The target is a homolog of the TATA-binding transcription initiation factor from Halobacterium salinarum NRC-34001, possibly a single domain of it. Its site combines largely hydrophobic strands with loops carrying both nonpolar and acidic side chains.

Target sequence: MEDPKDTITIENVVASTAIEQELDLSRVAMDLEGADYDPEQFPGLVYRLDEPSVVALLFGSGKLVITGGKHPVDAEHAVDTIDSRLEDLGLLDGYGDRAK

Starting antibody Fv: VH: QVQLVQSGAEVKKPGASVKVSCKASGYTFNNHGISWVRQAPGQGIEWMGWIIPLLDPTNYAQKVQGRVTMTTDRSTSTAYMDLRSLRSDDTAVYYCARNGGGGDYYNHDYFSMDVWGQGTTVTVSS VL: DVVMTQSPLSLPVTLGQPASISCRSSQSLVNSSGHTYLNWFQQRPGQSPRRLIYKLSNRDSGVPDRFSGSGSGTDFTLKISRVEAEDVGFYYCMQDKKLRLTFGGGTKVEIK

Folding the sequences together gives this model.
Amino acid sequence: MEDPKDTITIENVVASTAIEQELDLSRVAMDLEGADYDPEQFPGLVYRLDEPSVVALLFGSGKLVITGGKHPVDAEHAVDTIDSRLEDLGLLDGYGDRAK
Amino acid sequence: QVQLVQSGAEVKKPGASVKVSCKASGYTFNNHGISWVRQAPGQGIEWMGWIIPLLDPTNYAQKVQGRVTMTTDRSTSTAYMDLRSLRSDDTAVYYCARNGGGGDYYNHDYFSMDVWGQGTTVTVSS
Amino acid sequence: DVVMTQSPLSLPVTLGQPASISCRSSQSLVNSSGHTYLNWFQQRPGQSPRRLIYKLSNRDSGVPDRFSGSGSGTDFTLKISRVEAEDVGFYYCMQDKKLRLTFGGGTKVEIK
Repeated sequence: MEDPKDTITIENVVASTAIEQELDLSRVAMDLEGADYDPEQFPGLVYRLDEPSVVALLFGSGKLVITGGKHPVDAEHAVDTIDSRLEDLGLLDGYGDRAK
Repeated sequence: QVQLVQSGAEVKKPGASVKVSCKASGYTFNNHGISWVRQAPGQGIEWMGWIIPLLDPTNYAQKVQGRVTMTTDRSTSTAYMDLRSLRSDDTAVYYCARNGGGGDYYNHDYFSMDVWGQGTTVTVSS
Repeated sequence: DVVMTQSPLSLPVTLGQPASISCRSSQSLVNSSGHTYLNWFQQRPGQSPRRLIYKLSNRDSGVPDRFSGSGSGTDFTLKISRVEAEDVGFYYCMQDKKLRLTFGGGTKVEIK
């Protein structure tokens, strides 16, 4: 009898509009350690996180696509972490004024 | 020239699966997502999901979540949509469409659909 | 998910006359930068859909300037200033504000 966990298919994409502003991806790539941005290869920025262990695709529109997490909450935590790091680096407009 | 060419028509029985292919050409495959939509006879367009070939993240419509798997083969620039546990109300024309790519500096249109395949008729009947 | 509602369901038109199609969204499609994530697609009889308009009012390449899109955060209009015979078919609005994309139910344009 197989362990039920061995048969689970993981759905690992989470969409979010939590940032809801334009992002200067060149500037983000300069300031955000672990970010890769080469618009000739992919129009979004690739950002790898360790905790949770995921990869985020960031678009200039502020949209995020999270992949690689083990649980749905990993993606929510990743969005919050990314939003916080961008805010801490001064890459978000209107710090403290935005509704979450 | 950007082009999406889909596999041919399929006839299936309820409970079976179908896998539709979508071969892309004329652009860098990794740069754009691929959406899948369907259109039942006499009905409107229903989005089923998208996949981004860079790292293969997917996002599925609620109605088909759990029955659909979208994949890519980057070496052949081909996207696939696999729909399982078919029912008669899955009878439709299935389209792939490229996400993006109107030259928006901030990629605001990345998830729009600019180029469409020719469609694949899937008929599910007992 | 965002619900998109189109009206009318059927629109009989006269060649050379204007036509308008309405679309409403269940929530705002505007982001904080002022961009509106509303698209219009045309499907001629027997053909695949074709994008006409993206980001509310931007025409795709090759789309005639008789097509225009406008609207607010939740109410949108596609206008055809002078209907031509080739404009017969179905028209769909679609939102890409959210990553789960949703279409309106469609509007059939036909010649009287």

Binder residues carry H: or L: for the heavy or light chain, and target residues have no prefix. Numbering runs sequentially along each chain. All structures and outcomes here come from computation, and none is measured.

## Mutant 1: histidine in CDR-H2

Problem: How does H:L54H compare with the starting design?

Solution: It scores far below, so the start remains the current lead. H:Leu54 rests against target Phe42, while the histidine mutant cannot be placed reliably. A polar ring may suit this greasy patch poorly, but there are no dependable new contacts to support that reading.

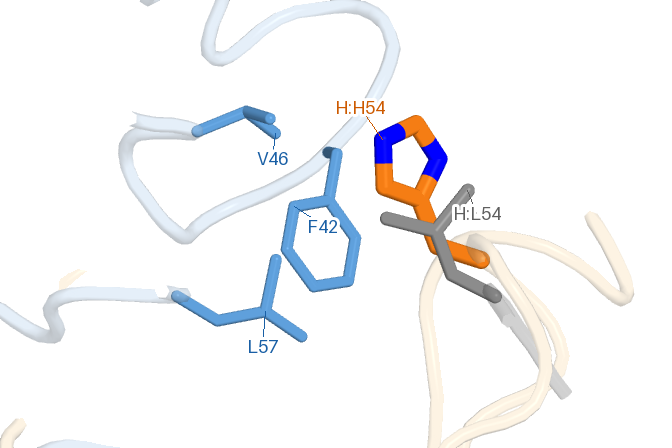
H:L54H is shown near Phe42, Val46 and Leu57, with the old side chain gray, the new one orange and target residues blue. In every panel, a dashed line is a polar contact in that particular model; only those that persist from model to model count as bonds in the text.

## Mutant 2: two heavy-chain asparagines

Problem: What happens when H:N31T and H:N107D come together?

Solution: The pair is predicted to be advantageous, and both swaps enter the current lead. Before and after, H:31 only grazes the target's Gln41 to Pro43 stretch. In CDR-H3, H:Asn107 lies against Pro43 and Phe59, which the aspartate merely brushes. Elsewhere, L:Ser33 gains a hydrogen bond to Glu22. The benefit may be indirect, and neither swap can be credited alone.

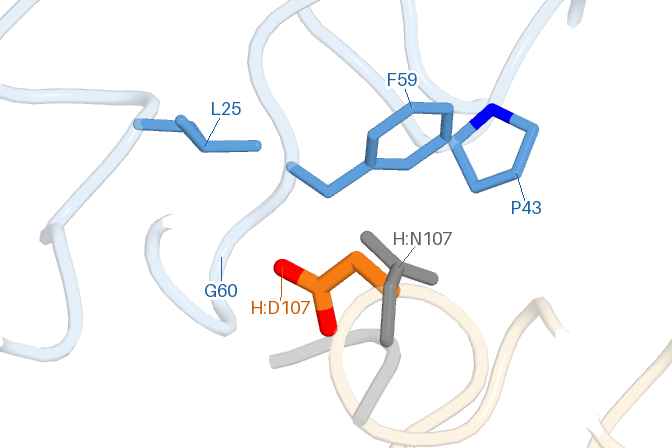
H:N107D is shown with target Leu25, Pro43, Phe59 and Gly60.

## Mutant 3: tyrosine in CDR-L1

Problem: How does L:N31Y fare?

Solution: It scores far below the current lead and is dropped. L:Asn31 has only slight contact with Glu22 and Ser61. The tyrosine leans on Glu20, and H:Tyr106 picks up Pro43. These added contacts do not explain the decline, though a bulky ring might disturb the loop.

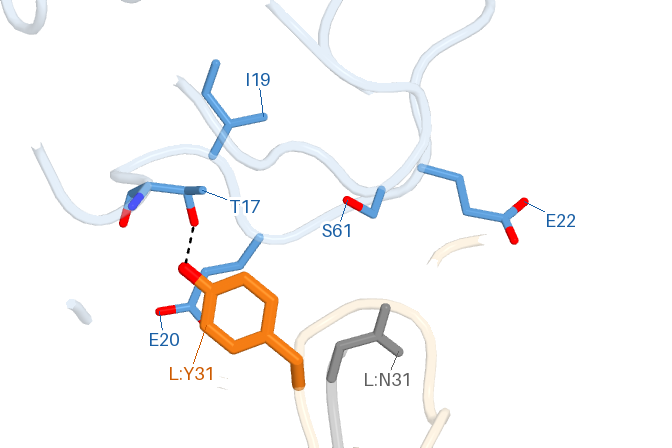
L:N31Y is shown with target Ile19, Glu20, Glu22 and Ser61.

## Mutant 4: arginine in CDR-L1

Problem: What does L:S32R do at the neighboring position?

Solution: It scores above the current lead and is carried forward. L:Ser32 hydrogen-bonds to the backbone of Glu20, whereas arginine lies against Glu20 and Tyr95. H:Pro57 also reaches Val14, while L:Ser33 loses its recently gained bond to Glu22. A long, positive side chain plausibly suits this acidic loop, although no salt bridge is modelled for it.

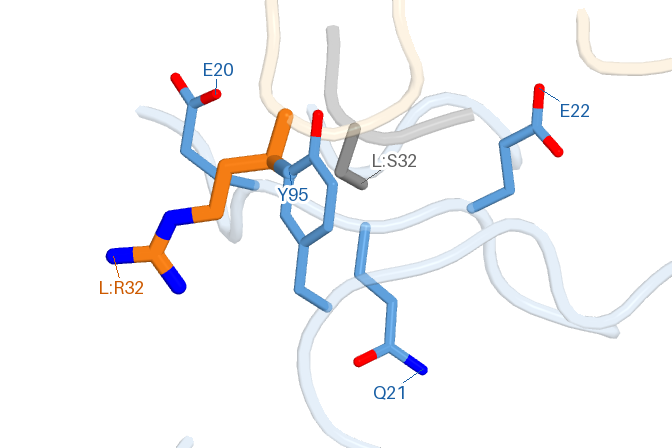
L:S32R is shown with target Glu20, Gln21, Glu22 and Tyr95.

## Mutant 5: lysine and isoleucine

Problem: What is the effect of H:P57K with H:Y106I?

Solution: The pair is predicted to be severely damaging and is set aside. H:Pro57 sits on Val14, Val65 and Thr67. Lysine keeps those neighbors and adds hydrogen bonds to the backbone of Asn12, Val13 and Ile66. H:Tyr106 meets Glu22 and Gly60 and shares a backbone hydrogen bond with Ser61, but isoleucine holds no lasting contact. Losing that foothold, placing a charge among valines, or both could outweigh the new bonds.

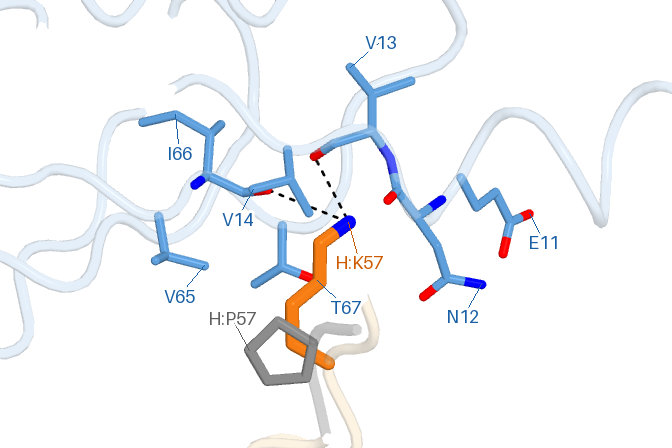
H:P57K is shown with target Asn12, Val13, Val14, Val65, Ile66 and Thr67.

## Mutant 6: a tyrosine in each chain

Problem: Where do H:Y106H and L:Y37F leave the design?

Solution: Together they are predicted to be tolerated, scoring about level with the current lead, which stays unchanged. H:His106 trades the tyrosine's contacts around Ser61 for a hydrogen bond to the target's Tyr37. In the binder, L:Tyr37 touches Lys63, while L:Phe37 touches Ser61. L:Asn31 gains a bond to Glu22, and L:Arg32 leaves Tyr95. Gains and losses may roughly cancel.

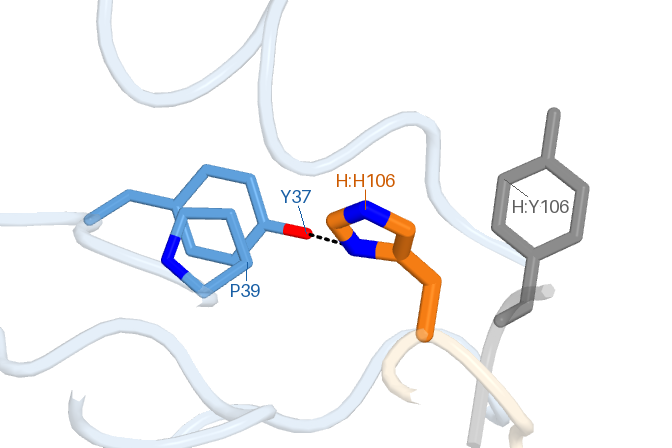
H:Y106H is shown with target Tyr37 and Pro39, the old binder overlaid on the new pose.

## Mutant 7: beside the acidic loop

Problem: How does H:H108Y fare alongside the reversion L:R32S?

Solution: This mutant scores far below the current lead, and neither swap is kept. H:Tyr108 still lies against Glu22 and Ser61 but lacks the histidine's hydrogen bond to Glu22. L:Ser32 regains its bond to the Glu20 backbone while giving up the arginine's packing. The earlier single swap suggests that removing arginine contributes, so the cost of the tyrosine itself is uncertain.

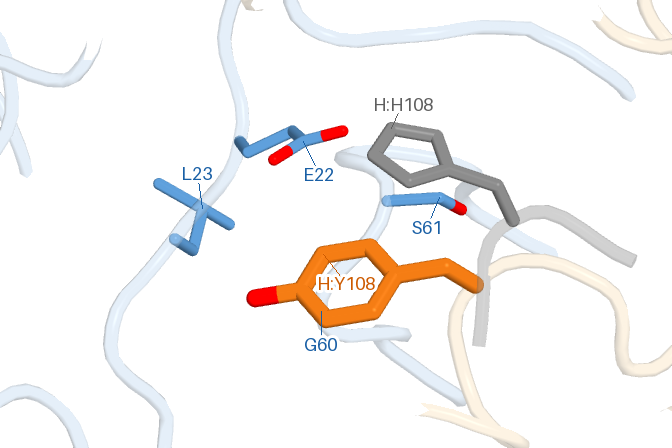
H:H108Y is shown with target Glu22, Leu23, Gly60 and Ser61.

## Mutant 8: both CDR3 loops

Problem: What follows from H:Y110F plus L:K97Q?

Solution: The combination is predicted to be advantageous and becomes the current lead. H:Tyr110 contacts Pro43 and Phe59, and phenylalanine reaches Phe42 as well. L:Gln97 replaces the lysine's salt bridge to Glu20 with a hydrogen bond, and the backbone of L:Asp96 loses its bond to Lys63. A ring without a hydroxyl may better suit the nonpolar patch, though either swap could supply the gain.

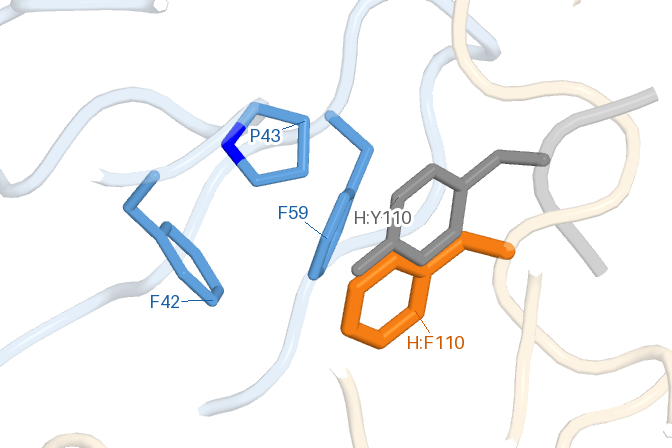
H:Y110F is shown with target Phe42, Pro43 and Phe59.

## Mutant 9: phenylalanine in CDR-H2

Problem: How does the design respond to H:P57F?

Solution: The swap is predicted to be strongly damaging, so proline stays. H:Pro57 covers Val65 and Thr67. Phenylalanine extends onto target Val55, Leu57 and Ile66 too, while H:Leu55 loses Val55. The ring may crowd its neighbor, or the loop may depend on proline's rigidity. A preference for compact proline would also fit the lysine mutant.

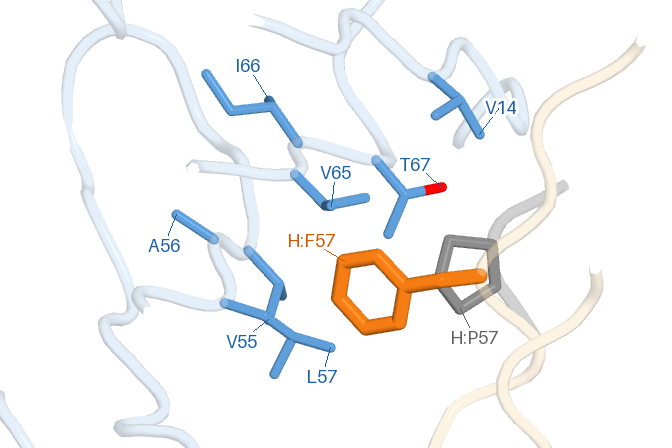
H:P57F is shown with target Val55, Leu57, Val65, Ile66 and Thr67.

## Mutant 10: light-chain reversions

Problem: What if L:R32S and L:Q97K restore the starting light chain?

Solution: The result scores far below the current lead and is discarded. In the current lead, L:Arg32 rests on Glu20 and bonds to it backbone to backbone, while L:Gln97 also hydrogen-bonds to Glu20. The restored serine and lysine only skim the target, and the earlier salt bridge does not return. A looser hold on Glu20 is a likely cause, even though L:Asp96 recovers its bond to Lys63.

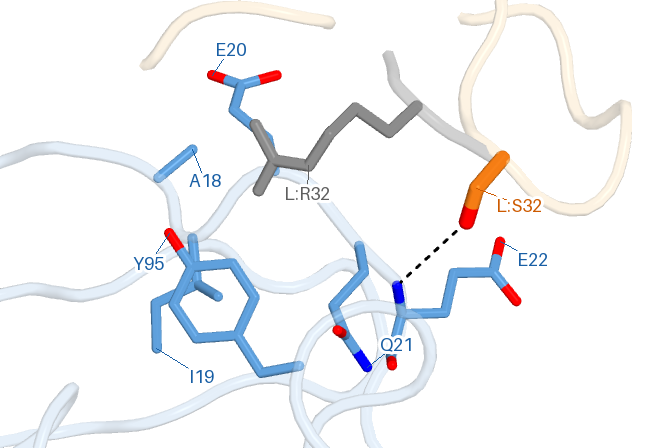
L:R32S is shown with target Glu20, Gln21, Glu22 and Tyr95.

## Mutant 11: serine and glutamine

Problem: What comes of pairing H:T58S with L:K98Q?

Solution: The mutant scores about the same as the current lead and is not adopted. H:Thr58 brushes Asn12 and Val14, and serine brushes only Val14. L:Lys98 has a faint contact with Glu20 that glutamine does not maintain. Both positions seem peripheral enough to accept these swaps.

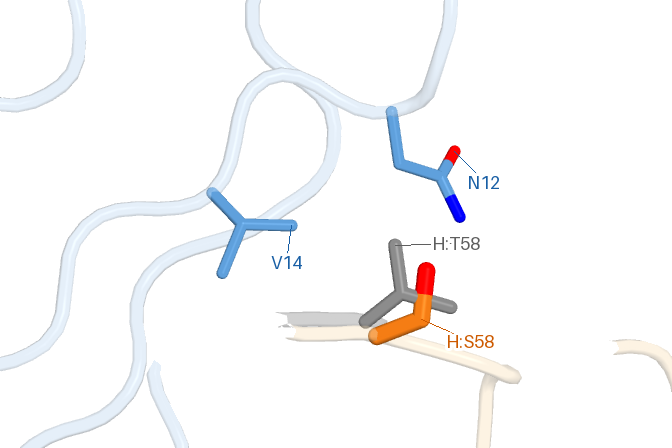
H:T58S is shown with target Asn12 and Val14.

## Mutant 12: two hydroxyl groups

Problem: How do H:Y106F and L:S33L perform together?

Solution: They are predicted to be highly damaging and are left out. H:Phe106 retains Glu22, Gly60 and the backbone bond with Ser61, but loses Leu23. L:Leu33 presses against Gln21 and Glu22 without the serine's bond to the Glu22 backbone, and H:His108 loses its packing against Glu22. Greasier side chains may suit this polar spot poorly, though their separate effects are unknown.

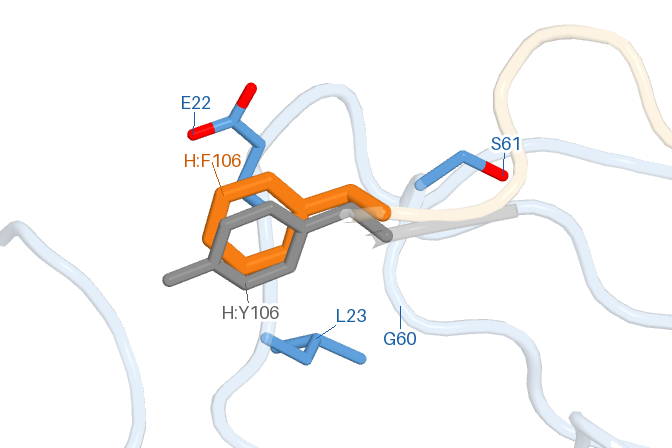
H:Y106F is shown with target Glu22, Leu23, Gly60 and Ser61.

## Mutant 13: glycine and tyrosine

Problem: Where does H:N59G with the reversion H:F110Y stand?

Solution: It scores below the current lead, which is retained. Neither residue at H:59 engages the target steadily, and both rings at H:110 meet Phe42, Pro43 and Phe59, so the contacts offer little explanation. The restored hydroxyl may be unfavorable there, or glycine may loosen CDR-H2.

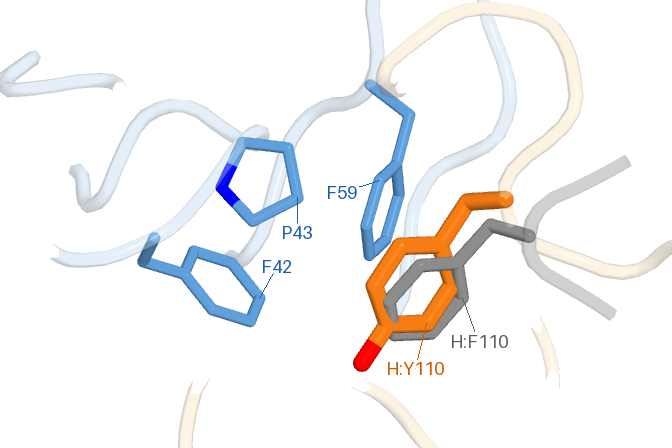
H:F110Y is shown with target Phe42, Pro43 and Phe59.

## Mutant 14: CDR-H1 and CDR-H3

Problem: What do H:N30S and H:F111Y do in combination?

Solution: They score far below the current lead and are not kept. H:30 makes only glancing contact either way, and H:Tyr111 sits on Phe59 and Lys63 as phenylalanine does. However, H:Tyr106 loses Glu22, Gly60 and its backbone bond with Ser61. The added hydroxyl may shift CDR-H3, although a role for H:N30S cannot be excluded.

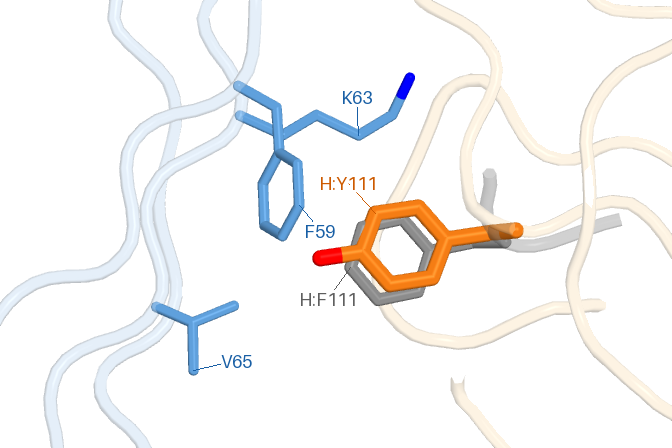
H:F111Y is shown with target Phe59, Lys63 and Val65.

## Mutant 15: tryptophan in CDR-L1

Problem: How does L:R32W compare with the current lead?

Solution: It is predicted to be very damaging, and arginine stays. Tryptophan lies against Glu20 and Gln21 but lacks both the positive charge and the backbone bond to Glu20. Since serine also trails arginine, charge and flexible reach probably matter more here than bulk.

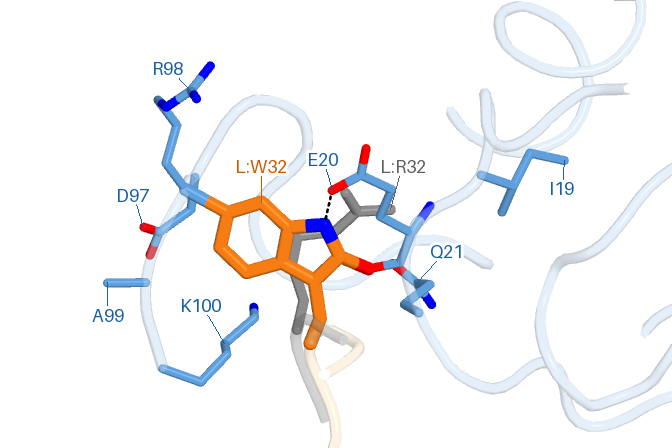
L:R32W is shown with target Ile19, Glu20, Gln21 and the Asp97 to Lys100 stretch.

## What the target wants

The best design is mutant 8, which carries H:N31T, H:N107D, H:Y110F, L:S32R and L:K97Q. It scores far above the start, and its interface is predicted with confidence.

Final sequence: VH: QVQLVQSGAEVKKPGASVKVSCKASGYTFNTHGISWVRQAPGQGIEWMGWIIPLLDPTNYAQKVQGRVTMTTDRSTSTAYMDLRSLRSDDTAVYYCARNGGGGDYYDHDFFSMDVWGQGTTVTVSS VL: DVVMTQSPLSLPVTLGQPASISCRSSQSLVNRSGHTYLNWFQQRPGQSPRRLIYKLSNRDSGVPDRFSGSGSGTDFTLKISRVEAEDVGFYYCMQDQKLRLTFGGGTKVEIK

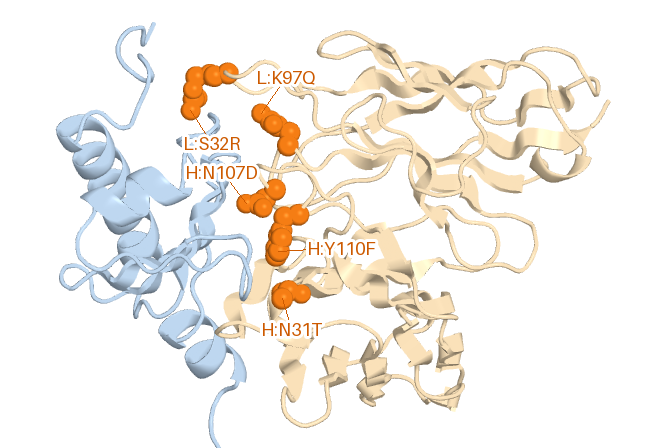
The final complex is shown with the target pale blue, the binder pale orange and side chains that differ from the start as orange spheres.

On the hydrophobic face, the predictions favor nonpolar side chains: H:Leu54 on Phe42, compact H:Pro57 on Val65 and Thr67, and H:Phe110 and H:Phe111 around Phe59. The preference for phenylalanine over tyrosine rests on paired swaps. H:Trp50, H:Ile52 and H:Leu55 also cover this face but are untested.

At the acidic loop, they favor positive or hydrogen-bonding partners. L:Arg32, the only gain isolated by a single swap, joins L:Gln97 at Glu20, while L:Ser33, L:His35 and H:His108 bond to Glu22. Nearby, H:Tyr106 holds the Ser61 backbone, though histidine is tolerated there alongside L:Y37F.

The predictions argue against histidine at H:54, large side chains at H:57, bulky rings at L:31 or L:32, and combinations that give up the hydrogen bonds from L:Ser33 to the Glu22 backbone or from H:His108 to Glu22. Extra contact alone is a poor guide, since several mutants touch new parts of the target and still score far lower.